A phenylalanine on a loop is the landmark of this site on NADH dehydrogenase subunit E from Halanaerobium. The site also takes in the strand leading up to that loop and a helical stretch bearing two adjacent serines. The binder is an antibody Fv.

Target sequence, possibly a single domain of the protein: MDEIIICVGSSCHLKGAEKVIEIFKEEKAKNNLDNIKISGSFCQGNCTEGVNIEINGQKIEAVNEENAGKIFKKHLLSDQNE

Starting design: VH: QVQLQESGPGLVKPSETLSLTCTVSGFTSDFDLDHWVRQAPGKGLEWLGVIDLFGNTRYNTPFTSRLTISVDTSKNQFSLKLSSVTAADTAVYYCARETVSGTYHWGQGTLVTVSS VL: EIVLTQSPDFQSVTPKEKVTITCRASQSVDLVLHWYQQKPDQSPKLLIKHASTLLSGIPSRFSGSGSGTDFTLTINSLEAEDAATYYCQQADTLPYTFGQGTKLEIK

Co-folded model of the target and the binder:
């Protein structure tokens, strides 16, 4: 089971967490990836340039509406033929 | 359509543990944060702490030694235990759920009185 | 911890007049400041999130402004039903904190 944890809370809302969540849910559905869990955890601090996330324990900073799709593909679709 | 309801004893003896449960019904999400807030009679609102679905917590500084917040996702419940209570802990206790869009859904509140 | 200081503590106001309530934070909370209304024996009701975003169903006479350390709640033409206690809350930095409250009464 792959896991995506997205920083949530009122501060992360200002940085676009809701949009990032929408994009990740859309990519999951589009690619029929039923074995991915997407959930939220409150921010432990130091969000400066966007939304902080974790994918399978790897921390990724500065996620936003413009880069979320690429980040999803890079970490969760890495052996696709493109 | 999200509804929160606090439950637990309304009277607790000094030095004992105050224990409350918040039951959430209606639509729920894996992105919500759950809070406890209290209000002593005639006083302002006091934030107690927060918990996420993983059980990570943060407590307001005066309560770090006495407060435990826990979550049971299978029952859509979260709970509060406050140990070693005194009359100063008499308050209306509210549970609240914070959504990813920044909206809060509040319970109706339950009065807990600490008295011999 | 971030201290929020509201002003005034109490105000008695004539209907139809403009009311201004201020909230000052001891350090910057960016835009992460919320305004609540609480009537006797009721839960707090969120009016404004993130300094200025009016919640659905809240009358347009309510507005909020500010950023950083200085914030204002405005009721443009007070109505009798607006008699309540108003709280600011910061949710930028844990632990979250509330202002001490401002009680509004109708003259």
């Amino acid at each position: 089971m792959d896991e995506i944890i997205i920083c949530v809370g009122s501060s992360c809302h200002l940085k676009g967490a809701e949009k990032v969540i929408e994009i990740f849910k859309e990519e999951k559905a589009k690619n029929n990836l039923d074995n991915i869990k997407i959930s939220g955890s409150f921010c432990q601090g130091n969000c400066t340039e966007g939304v902080n996330i974790e994918i399978n324990g790897q921390k990724i900073e500065a996620v936003n509406e413009e880069n979320a799709g690429k980040i999803f593909k890079k970490h969760l679709l890495s052996d696709q033929n493109e | 359509q999200v509804q929160l309801q606090e439950s637990g004893p309304g009277l607790v003896k000094p030095s004992e543990t105050l224990s409350l449960t918040c039951t959430v019904s209606g639509f729920t999400s894996d992105f919500d944060l759950d809070h406890w807030v209290r209000q002593a009679p005639g006083k302002g609102l006091e934030w107690l702490g927060v918990i996420d679905l993983f059980g990570n917590t943060r407590y307001n500084t005066p309560f770090t030694s006495r407060l435990t917040i826990s979550v049971d996702t299978s029952k859509n419940q979260f709970s509060l235990k406050l140990s070693s209570v005194t009359a100063a802990d008499t308050a209306v206790y509210y549970c609240a759920r914070e959504t990813v869009s920044g909206t809060y859904h509040w319970g109706q509140g339950t009065l807990v009185t600490v008295s011999s | 911890e971030i201290v929020l200081t509201q002003s005034p503590d109490f105000q008695s106001v004539t209907p139809k007049e403009k009311v201004t309530i201020t909230c000052r934070a001891s350090q910057s909370v960016d835009l992460v400041l919320h305004w609540y209304q609480q009537k006797p024996d009721q839960s707090p009701k969120l009016l404004i999130k993130h300094a200025s975003t009016l919640l659905s169903g809240i009358p347009s006479r309510f507005s909020g402004s500010g950023s950083g350390t200085d914030f204002t709640l405005t009721i443009n033409s007070l109505e009798a039903e607006d008699a309540a206690t108003y709280y600011c809350q910061q949710a930028d930095t844990l632990p979250y904190t509330f202002g001490q409250g401002t009680k509004l009464e109708i003259k």

All structures here are modelled, and all outcomes are predicted from those models rather than measured. Numbering runs sequentially along each chain, not by an antibody scheme. Binder residues are marked VH or VL, and unmarked residues belong to the target.

VH Phe31 in CDR-H1 nestles among the target's Val8, Ile21, Lys25, Ile38, Ser39 and Gly40, while VH Asn56 in CDR-H2 rests on Phe42. How does VH F31N+N56S compare with the starting design?

Result: It ranks far worse. VH Asn31 reaches only Ile21, and VH Ser56 hardly meets Phe42. Removing a ring from a largely hydrophobic patch is the likeliest cause, although the two substitutions are not tested separately.

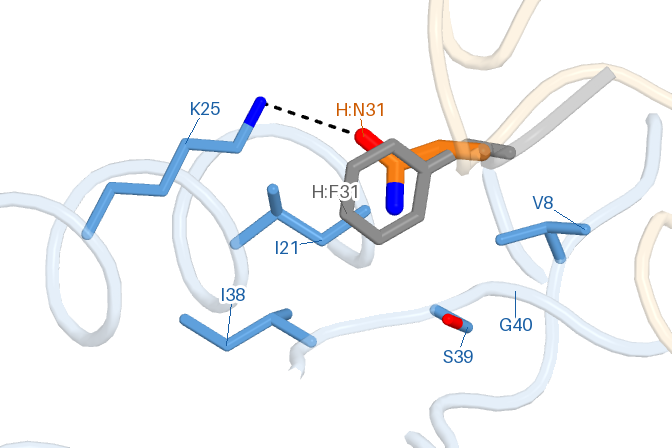
VH F31N with Val8, Ile21, Lys25 and Ile38, showing the old side chain in gray, the new one in orange and target residues in blue. Only one of the repeated predictions is pictured each time, with dashes for its possible hydrogen bonds; only those that persist from model to model count as bonds in the text.

VH Asp52 in CDR-H2 hydrogen-bonds to Ser41 and lies against Phe42. What happens when VH D52K reverses its charge?

Result: The candidate ranks worse than the start. The lysine bonds to the Gly40 backbone instead, while VH Asp30 loses its own backbone bond to Gly40 and VH Phe54 leaves Ile5 and Ser39. The longer side chain appears to disturb its neighbours' fit along the strand.

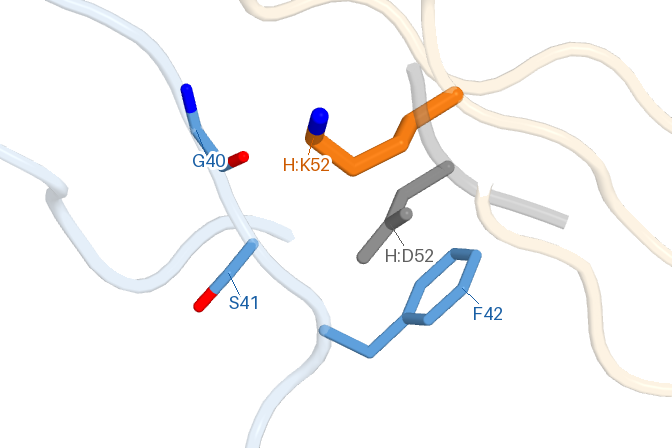
VH D52K beside Gly40, Ser41 and Phe42.

VH Leu53 in CDR-H2 only grazes Ser39 and Gly40. How does VH L53P+N56R fare, changing both this residue and the asparagine on Phe42?

Result: The ranking is about the same, and the starting design stays. VH Arg56 keeps the Phe42 contact and adds a salt bridge to Glu54, while VH Pro53 just brushes Gly40. The new charge pair brings no evident net gain.

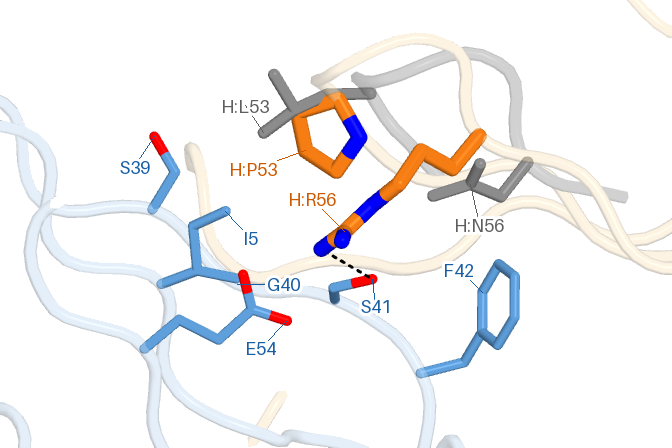
VH L53P+N56R with Ser39, Gly40, Phe42 and Glu54.

What does VH N56R do alone, replacing the asparagine against Phe42 with a longer, positive side chain?

Result: This too ranks level with the start and is set aside. The Glu54 salt bridge forms again, so the proline was probably not masking a benefit. The cost of desolvating and ordering an arginine may offset the attraction.

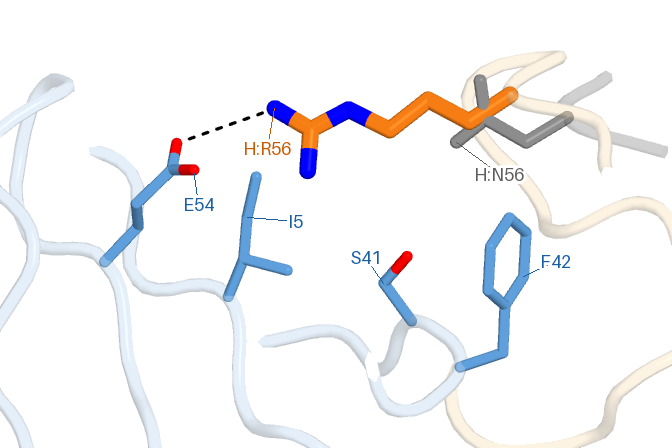
VH N56R near Phe42 and Glu54.

VH L53V+N56R pairs the same substitution at Phe42 with a smaller, branched residue where leucine skims Ser39 and Gly40. Does the ranking move?

Result: It holds about steady, leaving the start as the best design so far. VH Val53 stays as peripheral as the leucine, and VH Arg56 again pairs with Glu54.

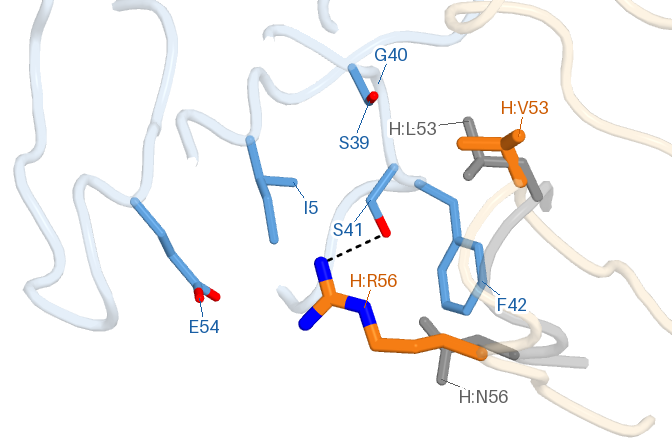
VH L53V+N56R with Ser39, Gly40, Phe42 and Glu54.

VH Phe54 in CDR-H2 lies across Ile5, Ser39 and Ser41 on the target's strands. What comes of VH F54L+N56R, which replaces this ring along with the asparagine on Phe42?

Result: The pair ranks better and becomes the best design so far. VH Leu54 touches only Ile5, VH Arg56 bridges to Glu54, and VH Leu33 gains contact with Ser41. Since the arginine alone changes little, the leucine makes the difference, at least in its company. A smaller aliphatic group may sit more comfortably on the strands despite touching less.

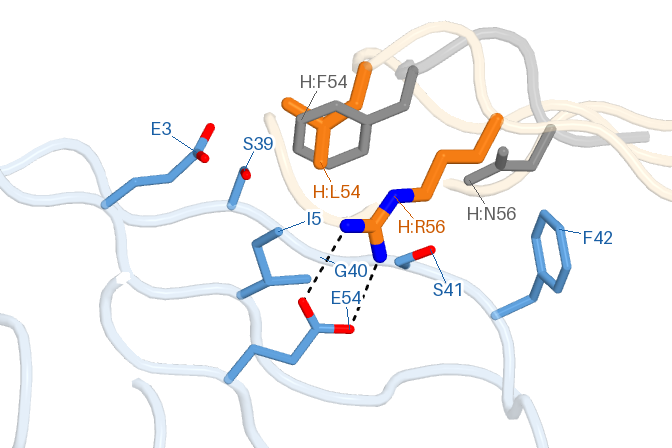
VH F54L+N56R with Ile5, Ser39, Ser41, Phe42 and Glu54.

In this new background, VH Tyr104 in CDR-H3 makes only glancing contact with Ser10. Where does VH Y104Q place?

Result: It ranks about even and is not kept. The glutamine has no stable target contact, and VH Glu98 loses its bond to the Ser10 backbone, a loss that the ranking does not reflect.

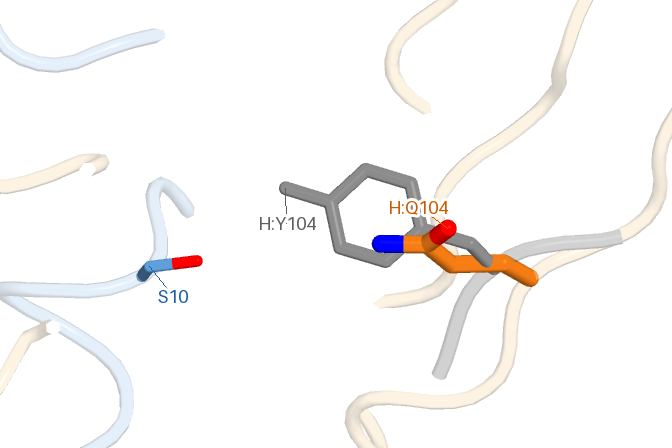
VH Y104Q near Ser10.

VH Ser101 in CDR-H3 sits at the fringe of His13 and Glu18. What follows when VH S101G removes its side chain?

Result: Little changes in rank, so the serine stays. Glycine makes the same faint contacts, suggesting that the hydroxyl contributes little. Elsewhere, VH Arg58 loses a hydrogen bond to Gln44 with no apparent net cost.

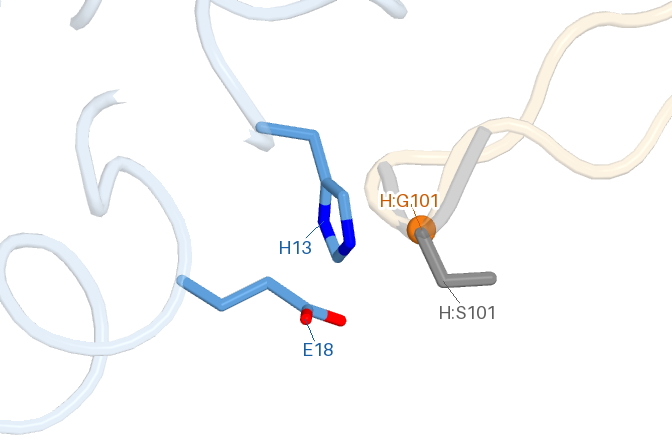
VH S101G beside His13 and Glu18.

VH Arg56 now lies against Phe42 and pairs with Glu54. How does the design respond to VH R56A?

Result: Alanine ranks worse. It still touches Phe42, but the salt bridge is gone and VH Leu33 loses Ser41. Arginine's reach and charge probably both count here. Because asparagine matches arginine in the starting background, the salt bridge alone is an incomplete explanation.

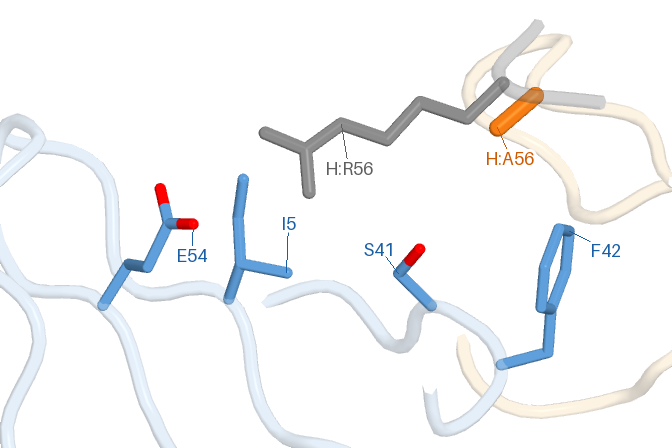
VH R56A with Ser41, Phe42 and Glu54.

VH Asp30 in CDR-H1 touches Ser39 and bonds backbone to backbone with Gly40. VH Glu98 in CDR-H3 touches Gly9 and hydrogen-bonds to both the side chain and backbone of Ser10. What is the effect of VH D30S+E98A?

Result: Together they rank worse. VH Ser30 preserves the aspartate's contacts and adds a bond to the Ile38 backbone, whereas VH Ala98 makes no lasting contact. That points to the lost carboxylate at Ser10, though neither substitution is isolated.

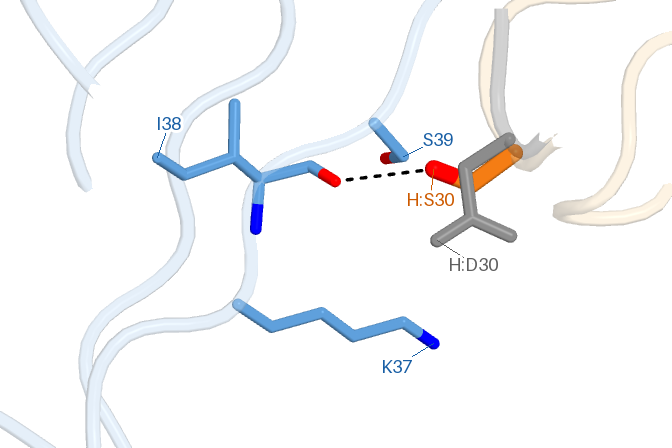
VH D30S with Lys37, Ile38 and Ser39.

VH Gly102 and VH Tyr104, both in CDR-H3, scarcely reach Ser10. How does VH G102L+Y104H compare with the best design so far?

Result: The two designs rank about alike, and neither substitution is adopted. VH Leu102 settles against Ser10 and His13, while VH His104 stays marginal. VH Val100 loses its backbone hydrogen bond to His13, so gains and losses may cancel.

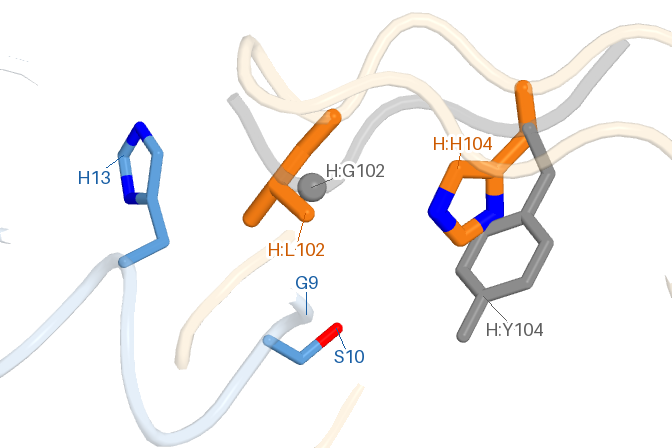
VH G102L+Y104H with Gly9, Ser10 and His13.

VH D52K+G102Y replaces the aspartate bonded to Ser41 and puts a ring on the glycine near Ser10. Where does this candidate land?

Result: It ranks far worse. The model cannot place the antibody reliably on the target, so there are no contacts to interpret. The lysine is already unfavorable alone in the starting design, and the tyrosine's share is unknown.

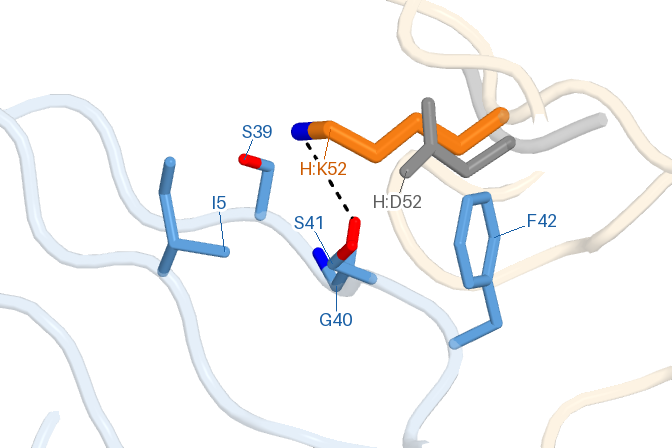
VH D52K with Ser39, Gly40, Ser41 and Phe42.

In CDR-H2, VH Thr57 lightly touches Phe42, while VH Arg58 presses against that ring and hydrogen-bonds to Gln44. What does VH T57L+R58W bring?

Result: A worse ranking follows. VH Trp58 contacts Phe42 without bonding to Gln44, which VH Leu57 only brushes. VL Tyr96 gains contact with Phe42 and new hydrogen bonds form nearby, but VH Arg56 comes off the ring. The bulky indole may crowd the residues around Phe42, although the leucine could also contribute.

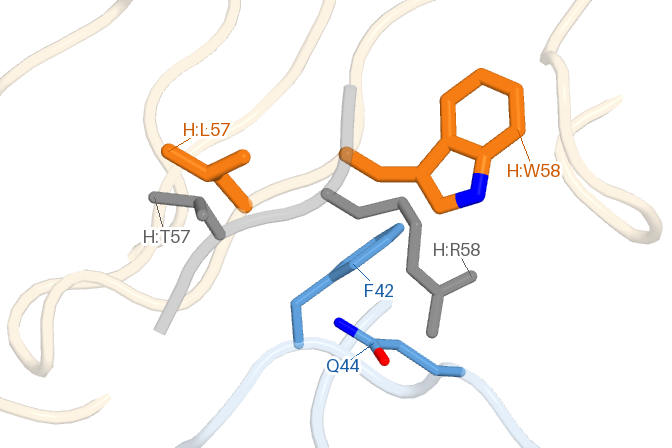
VH T57L+R58W beside Phe42 and Gln44.

VL Leu94 in CDR-L3 also borders Phe42, whereas VH Ser101 skims His13 and Glu18. How do two tyrosines fare in VH S101Y + VL L94Y?

Result: They rank worse. VL Tyr94 retains Phe42 and VH Tyr101 meets Glu18. VH Arg58 loses its Gln44 bond, but the same loss is tolerated with VH S101G, so the contacts do not explain the decline.

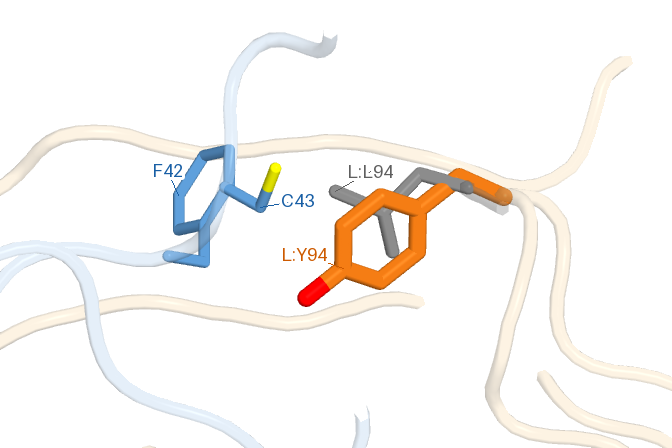
VL L94Y with Phe42 and Cys43.

VL Ala91 in CDR-L3 lies just within reach of Ser10 and Ser11. What happens when VL A91Y enlarges it?

Result: The larger residue ranks worse. It makes contact with Ser10, but VL His34 loses its hydrogen bond to that serine and VH Glu98 parts from Gly9. The ring seems to intrude on a polar arrangement that alanine leaves intact.

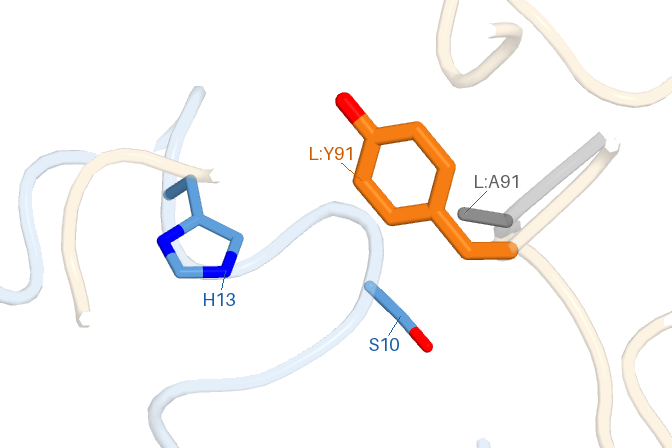
VL A91Y near Ser10 and His13.

VH Leu53 has no persistent target contact in the best design so far, and VL Asp92 in CDR-L3 merely grazes Ser11. Does VH L53V + VL D92T make a difference?

Result: The candidate ranks better, and both substitutions are carried forward. VH Val53 faintly touches Ser39 and Gly40, VL Thr92 remains marginal at Ser11, and VH Asp52 regains contact with Phe42. These small shifts offer no clear explanation, and neither substitution can be credited alone.

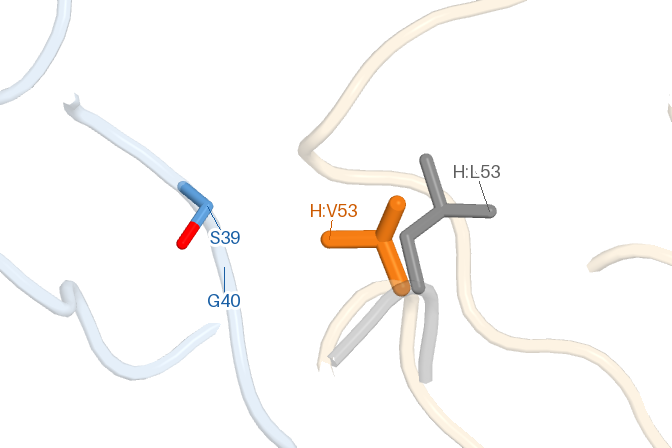
VH L53V beside Ser39 and Gly40.

In the updated design, VH Tyr104 hydrogen-bonds to Ser10. What is the outcome of removing its hydroxyl with VH Y104F?

Result: Phenylalanine ranks better and is kept. It hardly touches Ser10, and VH Val100 loses its backbone bond to His13, so the contacts do not account for the gain. One possibility is that Ser10 already has enough polar partners, making another hydroxyl costly to bury.

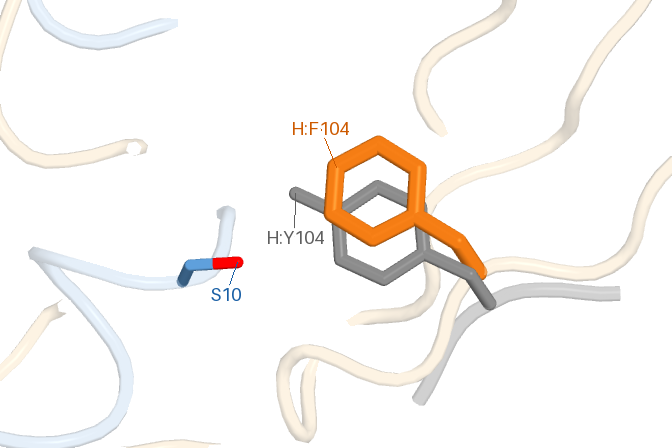
VH Y104F near Ser10.

VH Gly102 and VL Thr92 sit at the edges of Ser10 and Ser11, respectively. How does VH G102A + VL T92D fare, adding a methyl group and restoring the aspartate?

Result: The ranking is essentially unchanged, and the pair is not retained. VH Ala102 rests against Ser10 and His13, VH Val100 recovers its bond to His13, and VL Asp92 stays peripheral. The substitutions could each be neutral or could offset one another.

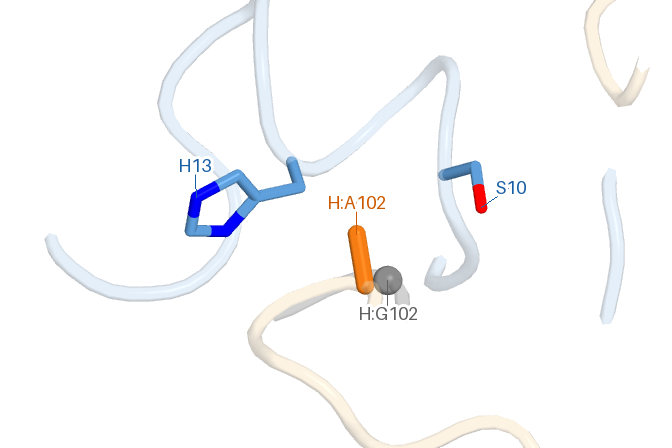
VH G102A with Ser10 and His13.

The best design overall carries VH L53V+F54L+N56R+Y104F and VL D92T. It ranks far better than the start, and its interface is predicted with confidence.

Final design: VH: QVQLQESGPGLVKPSETLSLTCTVSGFTSDFDLDHWVRQAPGKGLEWLGVIDVLGRTRYNTPFTSRLTISVDTSKNQFSLKLSSVTAADTAVYYCARETVSGTFHWGQGTLVTVSS VL: EIVLTQSPDFQSVTPKEKVTITCRASQSVDLVLHWYQQKPDQSPKLLIKHASTLLSGIPSRFSGSGSGTDFTLTINSLEAEDAATYYCQQATTLPYTFGQGTKLEIK

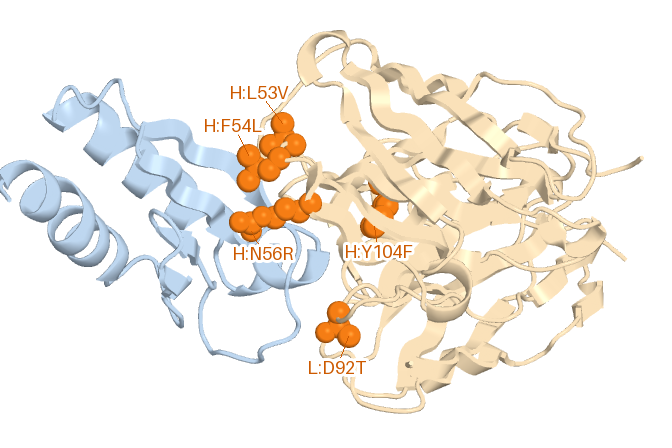
The whole final complex, with the target in pale blue, the binder in pale orange and side chains that differ from the start as orange spheres.

The predictions favor a binder that engages three parts of this target. At the hydrophobic patch around Val8, Ile21 and Ile38, they favor a large nonpolar side chain like VH Phe31, with the neighbouring VH Asp30 backbone bonded to Gly40. Around Phe42, they favor aliphatic packing from VH Leu33, VH Val50 and VL Leu94, together with the long side chains of VH Arg56 and VH Arg58, the former reaching Glu54. Alongside these, short, acidic VH Asp52 suits Ser41, and VH Leu54 suits Ile5. At Ser10, they favor hydrogen bonds from VH Glu98, VL His34 and VL His50, with a small residue at VL 91 and phenylalanine at VH 104.

The predictions disfavor lysine at VH 52, alanine at VH 56 and tyrosine at VL 91. With less certainty, because the substitutions come in pairs, they also argue against shrinking VH Phe31 or VH Glu98 and against adding large aromatics around Phe42. Extra contacts alone are a poor guide to predicted affinity here: the better-ranked designs keep the central packing and the main Ser10 hydrogen bonds while making modest changes around them.